# Changing an antibody Fv against a PilZ domain-containing protein from Betaproteobacteria

Target sequence: MPPFDPYHERRGARRLQMGCKARIKSLHTGETHYGECVDLSVDGMAFRSSFVPQHGERLSVIVLAPAVGGLPGKPLEAEVEVRRCNEVKRGLVYEIGTRIIKRKN

Starting Fv, numbered sequentially along each chain: VH: QVQLQQSGAELVKPGASVKISCKASGYTFTDSYTNWVKQRPGKGLEWIGQISGRNGRTNYNGKFKGKATLTADKSSSTAYMQFSSLTSEDSAVYFCARSESDFPYYMDYWGQGTTLTVSS VL: DIQMTQTTSSLSASLGDRVSISCRASQDISGFLNWYQQKPDGTVKLLIHYASQLHSGVPSRFSGSGFGTDYSLTITNLEQEDIATYFCQQDWGQTQTFGAGTKLEIK

Modelled complex:
Amino acid sequence: MPPFDPYHERRGARRLQMGCKARIKSLHTGETHYGECVDLSVDGMAFRSSFVPQHGERLSVIVLAPAVGGLPGKPLEAEVEVRRCNEVKRGLVYEIGTRIIKRKN
Amino acid sequence: QVQLQQSGAELVKPGASVKISCKASGYTFTDSYTNWVKQRPGKGLEWIGQISGRNGRTNYNGKFKGKATLTADKSSSTAYMQFSSLTSEDSAVYFCARSESDFPYYMDYWGQGTTLTVSS
Amino acid sequence: DIQMTQTTSSLSASLGDRVSISCRASQDISGFLNWYQQKPDGTVKLLIHYASQLHSGVPSRFSGSGFGTDYSLTITNLEQEDIATYFCQQDWGQTQTFGAGTKLEIK
């Protein structure tokens, strides 16, 4: 069980709490964006970023594991498809919900 | 065994166009990207851009936009790079190189290089 | 663009030596640093990706380390076949960029 956190409890029973640095590349435009992965499940990922994608947009993503003892962990690599994009802070931060198409690892 | 076989050396005049080919074998072309890299004699390496074998989408180094055009033919597993309006600064060795992912862009196998000489 | 700096342009060493080649990025590249070997005949091979991940078929006497902005390639038990130019390259940014290279010679 992760450490007690009132925000985790309020958000429900999510088993993975991720605020991990992410690199996001649009496979439609080739443009690169940066953000955080805030949720990960077997078939989906959610990101927070200033990027505003289209529904159905395909993205290539890298999610960094937190460093442990100053050593970088192996990143998660995947192709995902945008399913939702919600405002968190208008004009600044959006939450992008995606479906995993293919994991590289 | 993964191989990238490039077309032969080119000698061209300033102002001409040239098209260099890179034929892939030993891997699934449509699951990968083909990158292009410029090397002038005694100089470092410059990434020109990449093209998806799946759908032909491109990503260019802004320095080479309008200079280089990348295309691909998935039926022949071949990527192409075309230059227009050649100058002596375009004389270099050009490599194609595979990356298995659209990110990270590390290039795990390289072609043998194609020497382009633009003679004034 | 992210600038990659290899301050040593050439390096001379003896067979059996241990050498290290440095590479510095102009900003944090989060370990997305690759090393390539270019032999005198012009052929290029990937040695290491993601700072420290040895590519298949590369001898274990090659190793990479670093994070953030500072990275190094280390070669132990230097062999004749290691005569080459070594390039670092970052693939974190929008545009991939390379260091200027470090030429290794055996004296």

All structures and effects described here come from a prediction model rather than measurement, and real binding may differ.

## Heavy-chain Asp102Tyr

The first variant, heavy-chain Asp102Tyr in CDR-H3, was predicted to bind more weakly than the starting design. The aspartate had rested against target Leu27, with its backbone hydrogen-bonded to target Lys25. With tyrosine, the model could not place the antibody reliably. A bulky, neutral ring may have fitted this spot less well than a short acid.

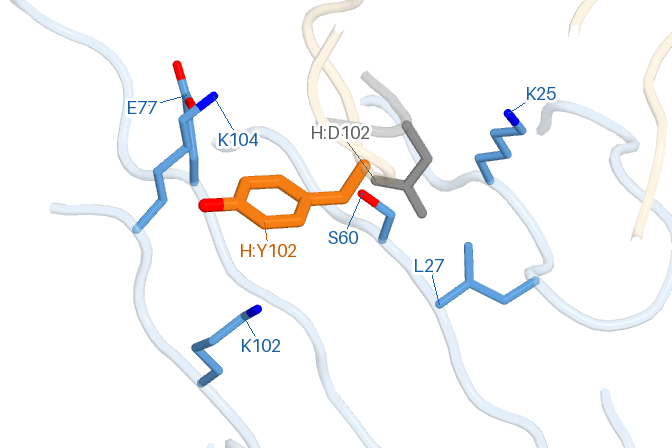
Heavy-chain Asp102Tyr laid onto the earlier pose near target Lys25, Leu27 and Ser60, with the old side chain gray, the new one orange and target residues blue. The close-ups each come from a single predicted structure, whose polar contacts are dashed; some don't hold up in repeat predictions, and the text doesn't count them.

## Heavy-chain Glu100Asn

Heavy-chain Glu100Asn, also in CDR-H3, came out behind in the prediction. The glutamate had made no consistent contact with the target, yet the variant's binding position was uncertain. The contacts did not explain this, though the lost charge or an altered loop shape could have mattered.

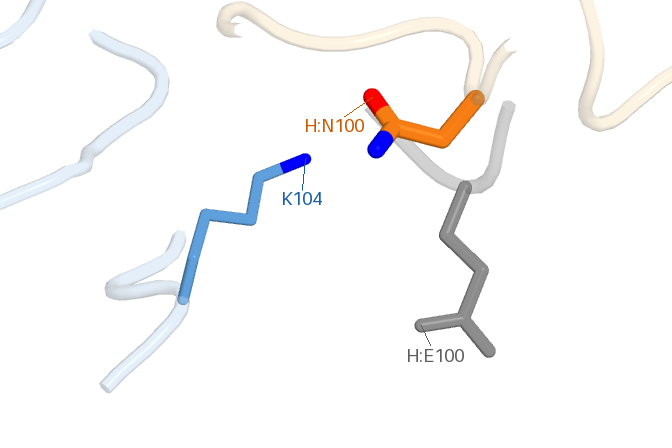
Heavy-chain Glu100Asn with target Lys104.

## Heavy-chain Tyr105Asp

The CDR-H3 change heavy-chain Tyr105Asp was predicted to weaken binding greatly. The tyrosine had both lain against target Lys25 and hydrogen-bonded to it, whereas the aspartate variant yielded no dependable complex. An acid can look like a natural partner for lysine, but a short carboxylate is costly to strip of water and may have been poorly placed to recover that cost.

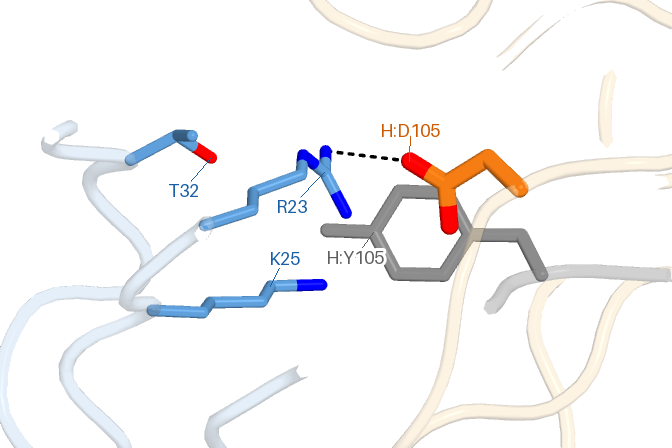
Heavy-chain Tyr105Asp with target Arg23, Lys25 and Thr32.

## Light-chain Gly93His

With light-chain Gly93His in CDR-L3, the antibody was predicted to bind much more weakly. The glycine's backbone had hydrogen-bonded to target Arg23, and the variant could not be positioned with confidence. Glycine permits close approaches and unusual backbone angles, either of which histidine might have prevented.

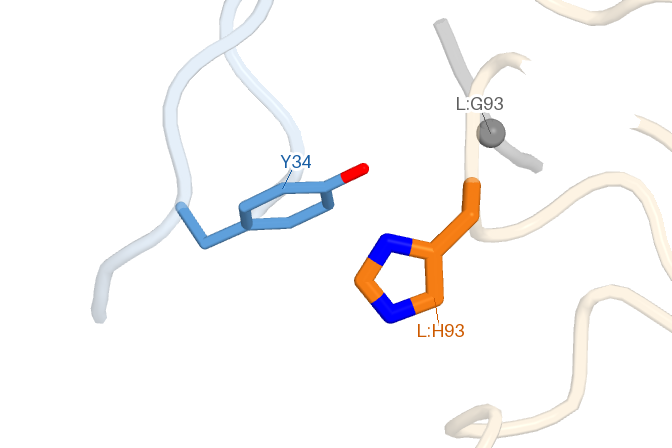
Light-chain Gly93His with target Tyr34.

## Heavy-chain Arg54Gln

Heavy-chain Arg54Gln in CDR-H2 was predicted to be harmless but brought no advantage. The arginine's salt bridge to target Glu79 disappeared, and glutamine found no lasting partner. Meanwhile, a backbone hydrogen bond to target Arg23 passed from light-chain Trp92 to Asp91. The salt bridge apparently contributed little, as is common when water competes for the charges. The starting design remained the incumbent, the best so far.

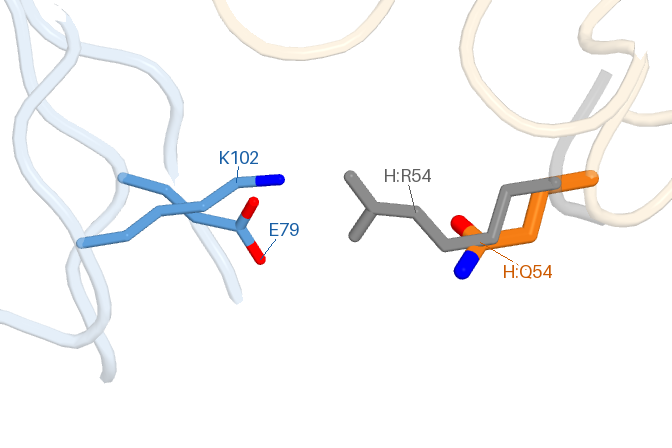
Heavy-chain Arg54Gln with target Glu79 and Lys102.

## Light-chain Asp91Leu

The prediction put light-chain Asp91Leu, in CDR-L3, far behind. The aspartate had only grazed target Arg23, but its replacement left no trustworthy binding arrangement. Leucine put a nonpolar group beside a positive charge, which suggested that the acid mattered more than its faint contact implied.

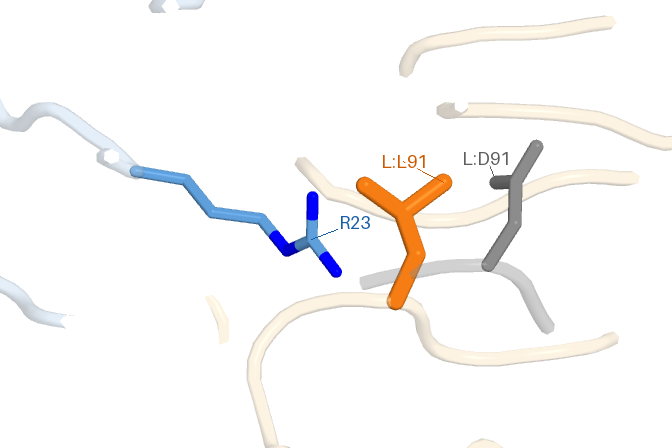
Light-chain Asp91Leu with target Arg23.

## Heavy-chain Pro104Tyr

Heavy-chain Pro104Tyr in CDR-H3 was predicted to bind much more tightly and became the incumbent. Proline had touched only target Ile62. Tyrosine kept that contact, reached across target Glu77 and Lys104, and hydrogen-bonded to Glu77. Its ring and hydroxyl appeared to suit a patch where a hydrophobic side chain adjoined charged ones.

The neighboring heavy-chain Phe103 gained packing against target Ser60 and Ala78 and a backbone hydrogen bond to Arg23, so the whole loop may have seated better. There were losses too: heavy-chain Tyr105 gave up its hydrogen bond to target Lys25, heavy-chain Arg57 its packing with target His28, and light-chain Tyr50 its contact with target Pro75.

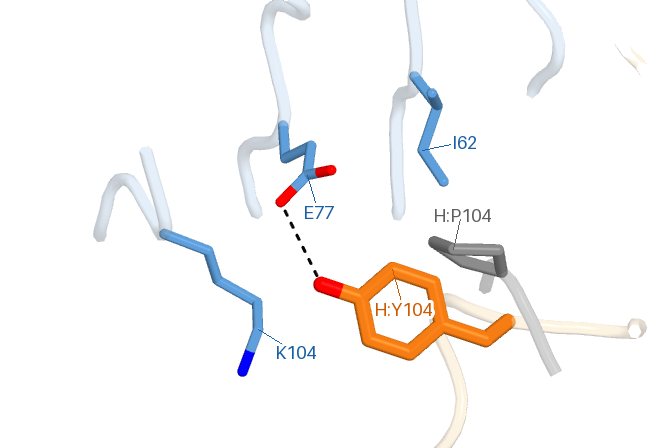
Heavy-chain Pro104Tyr with target Ile62, Glu77 and Lys104.

## Heavy-chain Tyr105Ser

Added to the new incumbent, heavy-chain Tyr105Ser left predicted binding about the same and was not kept. The tyrosine by then lay against target Arg23 and Lys25 and hydrogen-bonded to target Thr32. Serine replaced all this with a hydrogen bond to Arg23. Losses elsewhere included the salt bridge from light-chain Asp91 to Arg23 and the hydrogen bond from heavy-chain Tyr33 to Lys25. A small, neutral hydrogen-bonding group could apparently stand in for the ring.

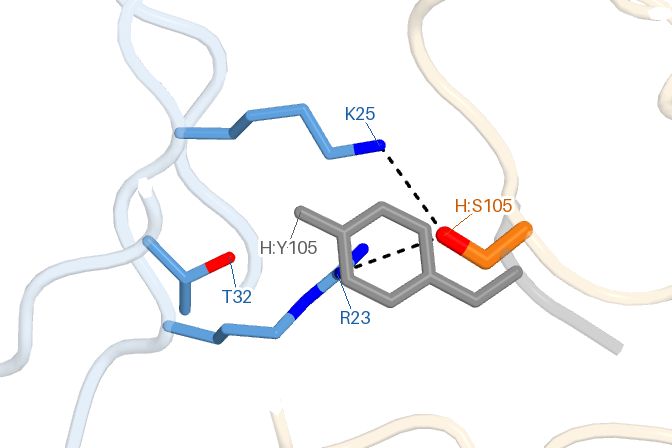
Heavy-chain Tyr105Ser with target Arg23, Lys25 and Thr32.

## Heavy-chain Phe103Ser

Heavy-chain Phe103Ser in CDR-H3 was predicted to be very harmful. The phenylalanine had covered target Ser60, Ile62, Glu77, Ala78, Glu79 and Lys104, while its backbone bonded to Arg23. With serine, the model found no convincing way to dock the antibody. So small and polar a side chain could hardly fill that space, and the ring probably served as an anchor.

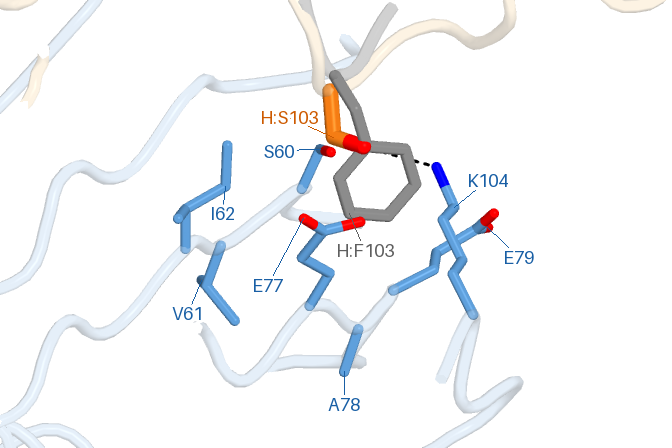
Heavy-chain Phe103Ser with target Ser60, Ile62, Glu77, Ala78, Glu79 and Lys104.

## Heavy-chain Tyr33Trp

In CDR-H1, heavy-chain Tyr33Trp came out level with the incumbent in the prediction. Tyrosine had hydrogen-bonded to target Lys25, and tryptophan leaned against the same residue instead. Lysine offers both a charged tip and a hydrocarbon stem, so one kind of contact may simply have paid for the other. Tyr33 stayed.

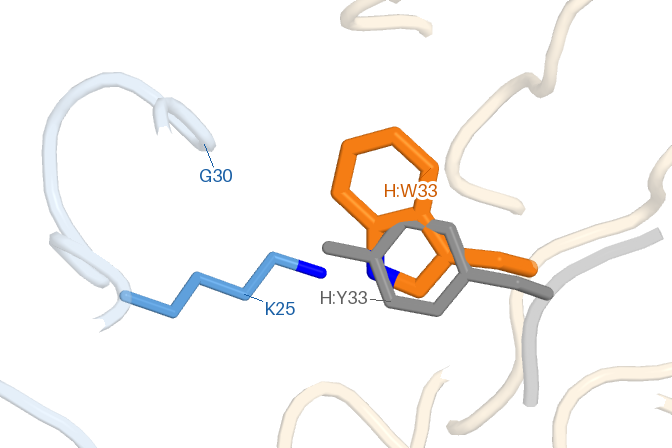
Heavy-chain Tyr33Trp with target Lys25 and Gly30.

## Heavy-chain Tyr104Asn

The heavy-chain Tyr104Asn variant was predicted to bind far more weakly. Where tyrosine had packed on target Ile62, Glu77 and Lys104 and bonded to Glu77, asparagine merely brushed these residues and Arg23. Light-chain Tyr50 regained target Pro75, without rescuing the result. Polarity alone seemed insufficient without the size to span this patch.

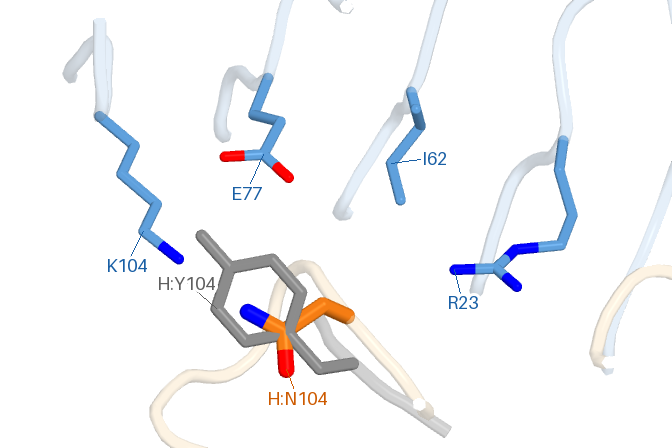
Heavy-chain Tyr104Asn with target Arg23, Ile62, Glu77 and Lys104.

## Heavy-chain Ser32Tyr

Heavy-chain Ser32Tyr in CDR-H1 was predicted to strengthen binding and joined Pro104Tyr in the incumbent. Neither the serine nor the tyrosine held any sustained contact with the target. New backbone hydrogen bonds appeared in CDR-H3 instead, from heavy-chain Ser101 to target Lys25 and from heavy-chain Asp102 to target Ser60. The benefit was therefore probably indirect, perhaps because the larger side chain supported that loop.

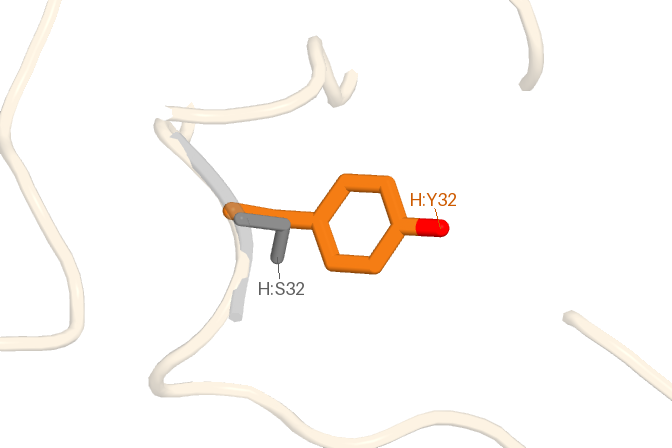
Heavy-chain Ser32Tyr, with no target residue close enough to be drawn.

## Light-chain Phe32Tyr

Light-chain Phe32Tyr in CDR-L1 came out far behind the updated incumbent in the prediction. Phenylalanine had nestled against target Arg23, Ile62 and Leu64. Tyrosine kept only Ile62 of these, while meeting target Pro75 and hydrogen-bonding to Glu77.

Other hydrogen bonds formed, including one from heavy-chain Tyr105 to target Lys25, but heavy-chain Phe103 and Tyr104 both lost their packing on Ile62. Accommodating the extra hydroxyl seemed to shift the antibody, trading valuable hydrophobic contact for less useful polar bonds.

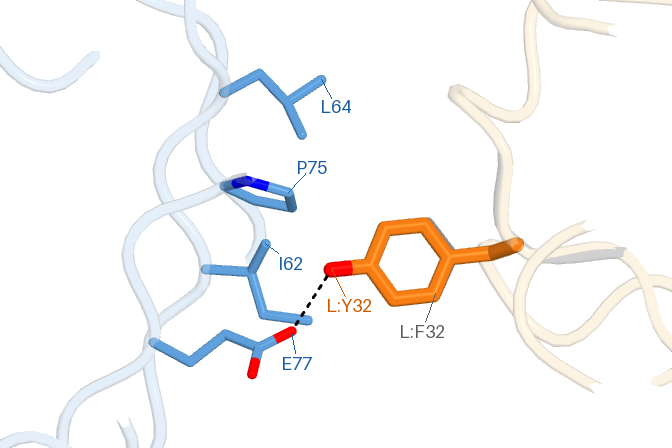
Light-chain Phe32Tyr, with the old binder laid onto the new pose, beside target Ile62, Leu64, Pro75 and Glu77.

## Light-chain Trp92Tyr

A large weakening of binding was predicted for light-chain Trp92Tyr in CDR-L3. Tryptophan had spread over target Lys21, Ala22, Arg23 and Tyr34, and its backbone had hydrogen-bonded to Tyr34. The variant's placement on the target was unresolved. Although tyrosine is also aromatic, its single ring probably could not cover the same stretch.

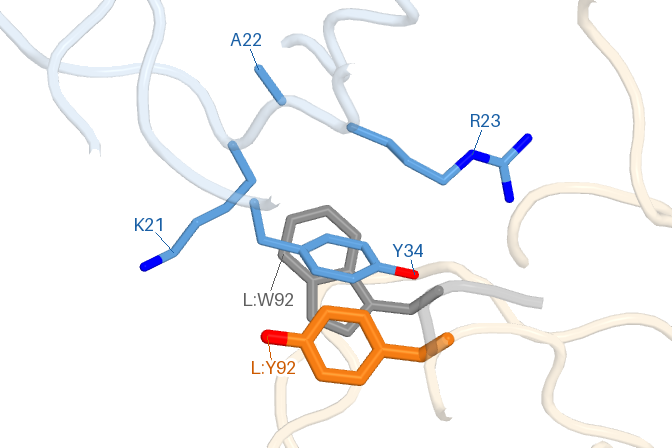
Light-chain Trp92Tyr with target Lys21, Ala22, Arg23 and Tyr34.

## Heavy-chain Asp102Tyr with Tyr32 and Tyr104 present

In this background, heavy-chain Asp102Tyr was predicted to be strongly harmful. Tyrosine preserved the aspartate's packing on target Leu27 and its backbone bond to Ser60, so local contacts did not explain the result. Some contacts formed elsewhere, but heavy-chain Phe103 lost target Glu79, Tyr104 lost target Lys104, and Arg57 lost its bond to the backbone of target Thr29. Added bulk or the missing charge may have unsettled the loop.

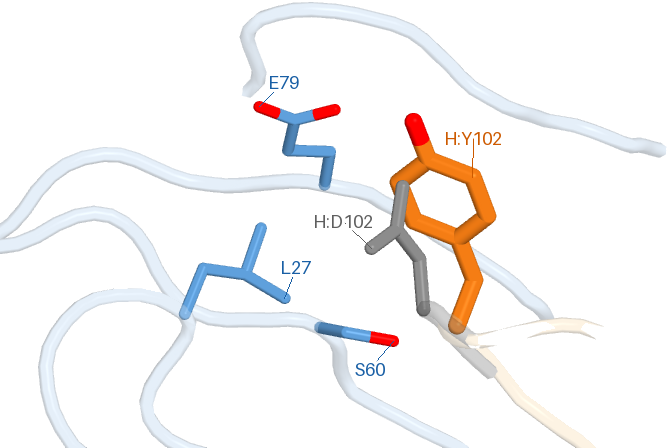
Heavy-chain Asp102Tyr with target Leu27, Ser60 and Glu79.

## Heavy-chain Phe103Leu

Heavy-chain Phe103Leu was predicted to bind more weakly. Leucine retained the backbone bond to target Arg23 and the packing on Ser60, Ile62 and Glu77. It added Val61 but no longer reached Ala78, Glu79 or Lys104. Heavy-chain Ser101 and Asp102 also lost their backbone bonds to the target, although Asp102 gained a salt bridge to target Lys25. Together with the larger penalty for serine, this suggested that hydrophobic bulk helped and a broad ring fitted best.

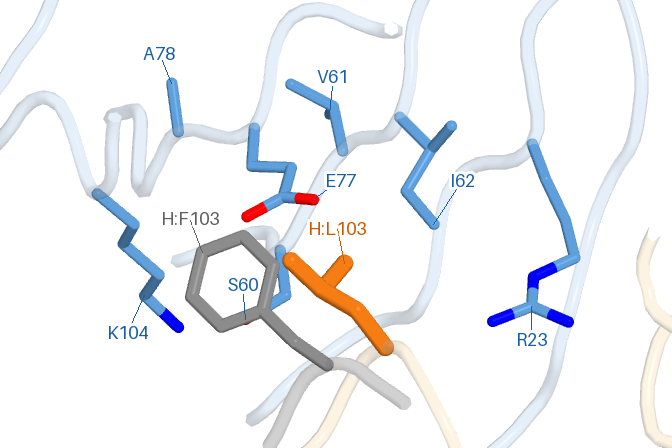
Heavy-chain Phe103Leu with target Arg23, Ser60, Val61, Ile62, Glu77, Ala78 and Lys104.

## Heavy-chain Tyr105Ala

The prediction placed heavy-chain Tyr105Ala far behind the incumbent. Alanine kept none of the tyrosine's contacts with target Arg23, Lys25 and Thr32, and the backbone bonds from heavy-chain Ser101 and Asp102 also vanished. Serine had been tolerated, so small size alone was an unlikely cause. A neutral hydroxyl may have been what counted, though the variants at this position were made in different backgrounds.

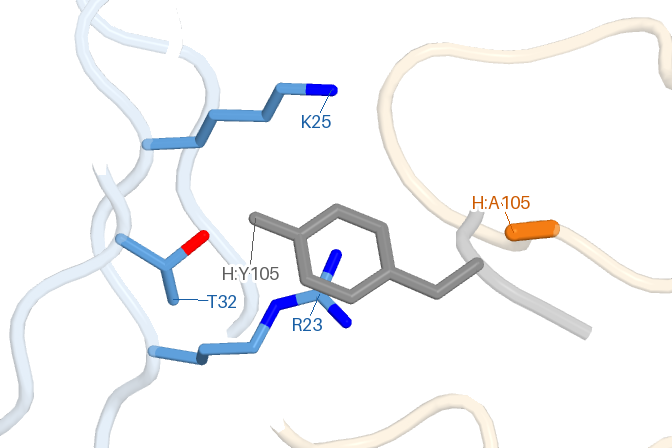
Heavy-chain Tyr105Ala with target Arg23, Lys25 and Thr32.

## Heavy-chain Tyr104Trp

Heavy-chain Tyr104Trp was predicted to weaken binding. Like tyrosine, tryptophan packed on target Ile62 and Glu77 and hydrogen-bonded to Glu77, but it touched Pro75 in place of Lys104. Heavy-chain Glu100 gained a salt bridge to target Lys104, while light-chain Tyr50 and Phe67 lost target Ile62 and Leu64, respectively. The wider ring did less harm than asparagine had, but may have crowded the neighboring light chain.

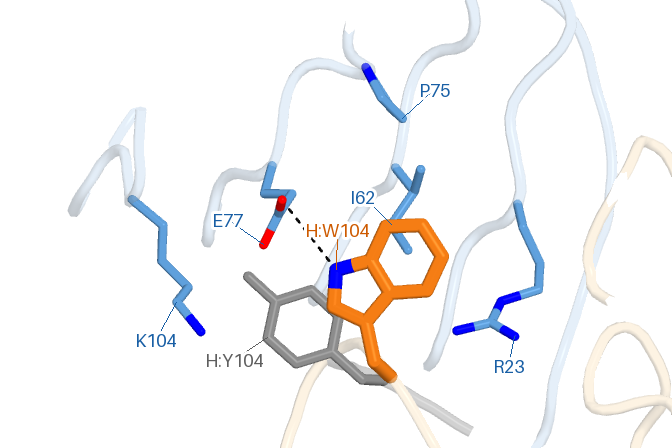
Heavy-chain Tyr104Trp with target Arg23, Ile62, Pro75, Glu77 and Lys104.

## The resulting design

The best design carried heavy-chain Ser32Tyr/Pro104Tyr and an unchanged light chain. It was predicted to bind much more tightly than the starting Fv, with a confidently modelled interface.

Final sequence: VH: QVQLQQSGAELVKPGASVKISCKASGYTFTDYYTNWVKQRPGKGLEWIGQISGRNGRTNYNGKFKGKATLTADKSSSTAYMQFSSLTSEDSAVYFCARSESDFYYYMDYWGQGTTLTVSS VL: DIQMTQTTSSLSASLGDRVSISCRASQDISGFLNWYQQKPDGTVKLLIHYASQLHSGVPSRFSGSGFGTDYSLTITNLEQEDIATYFCQQDWGQTQTFGAGTKLEIK

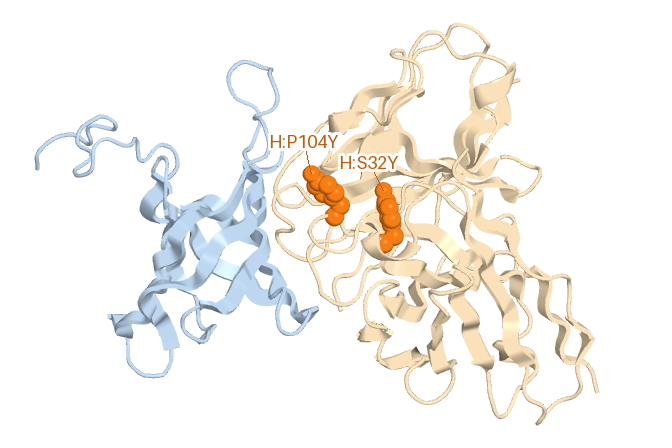
The final complex, with the target pale blue, the binder pale orange and the side chains that differ from the start shown as orange spheres.

## What this target wants from a binder

The predictions favored aromatic side chains of closely matched size around target Ile62. Heavy-chain position 103 did best with phenylalanine, covering target Ser60 and Glu77 through Glu79. Position 104 did best with tyrosine, which combined packing with a hydrogen bond to target Glu77. Light-chain position 32 preferred phenylalanine against target Ile62 and Leu64, with light-chain Tyr50 and the framework residue Phe67 packing nearby.

Around target Arg23, the predictions favored light-chain Asp91 for its charge, Trp92 for its breadth and Gly93 probably for its compactness or backbone freedom. Heavy-chain position 105 accepted tyrosine or serine, but not alanine or aspartate. Heavy-chain Glu100, Asp102 and Tyr32 were also preferred, possibly because they helped present CDR-H3, whereas heavy-chain positions 33 and 54 each tolerated the replacement tried.

The changes to avoid, by these predictions, were shrinking the aromatic anchors, enlarging heavy-chain Asp102 or Tyr104 or light-chain Gly93, and removing the acid beside target Arg23. New hydrogen bonds and salt bridges did not make up for disturbed packing around target Ile62 and Leu64.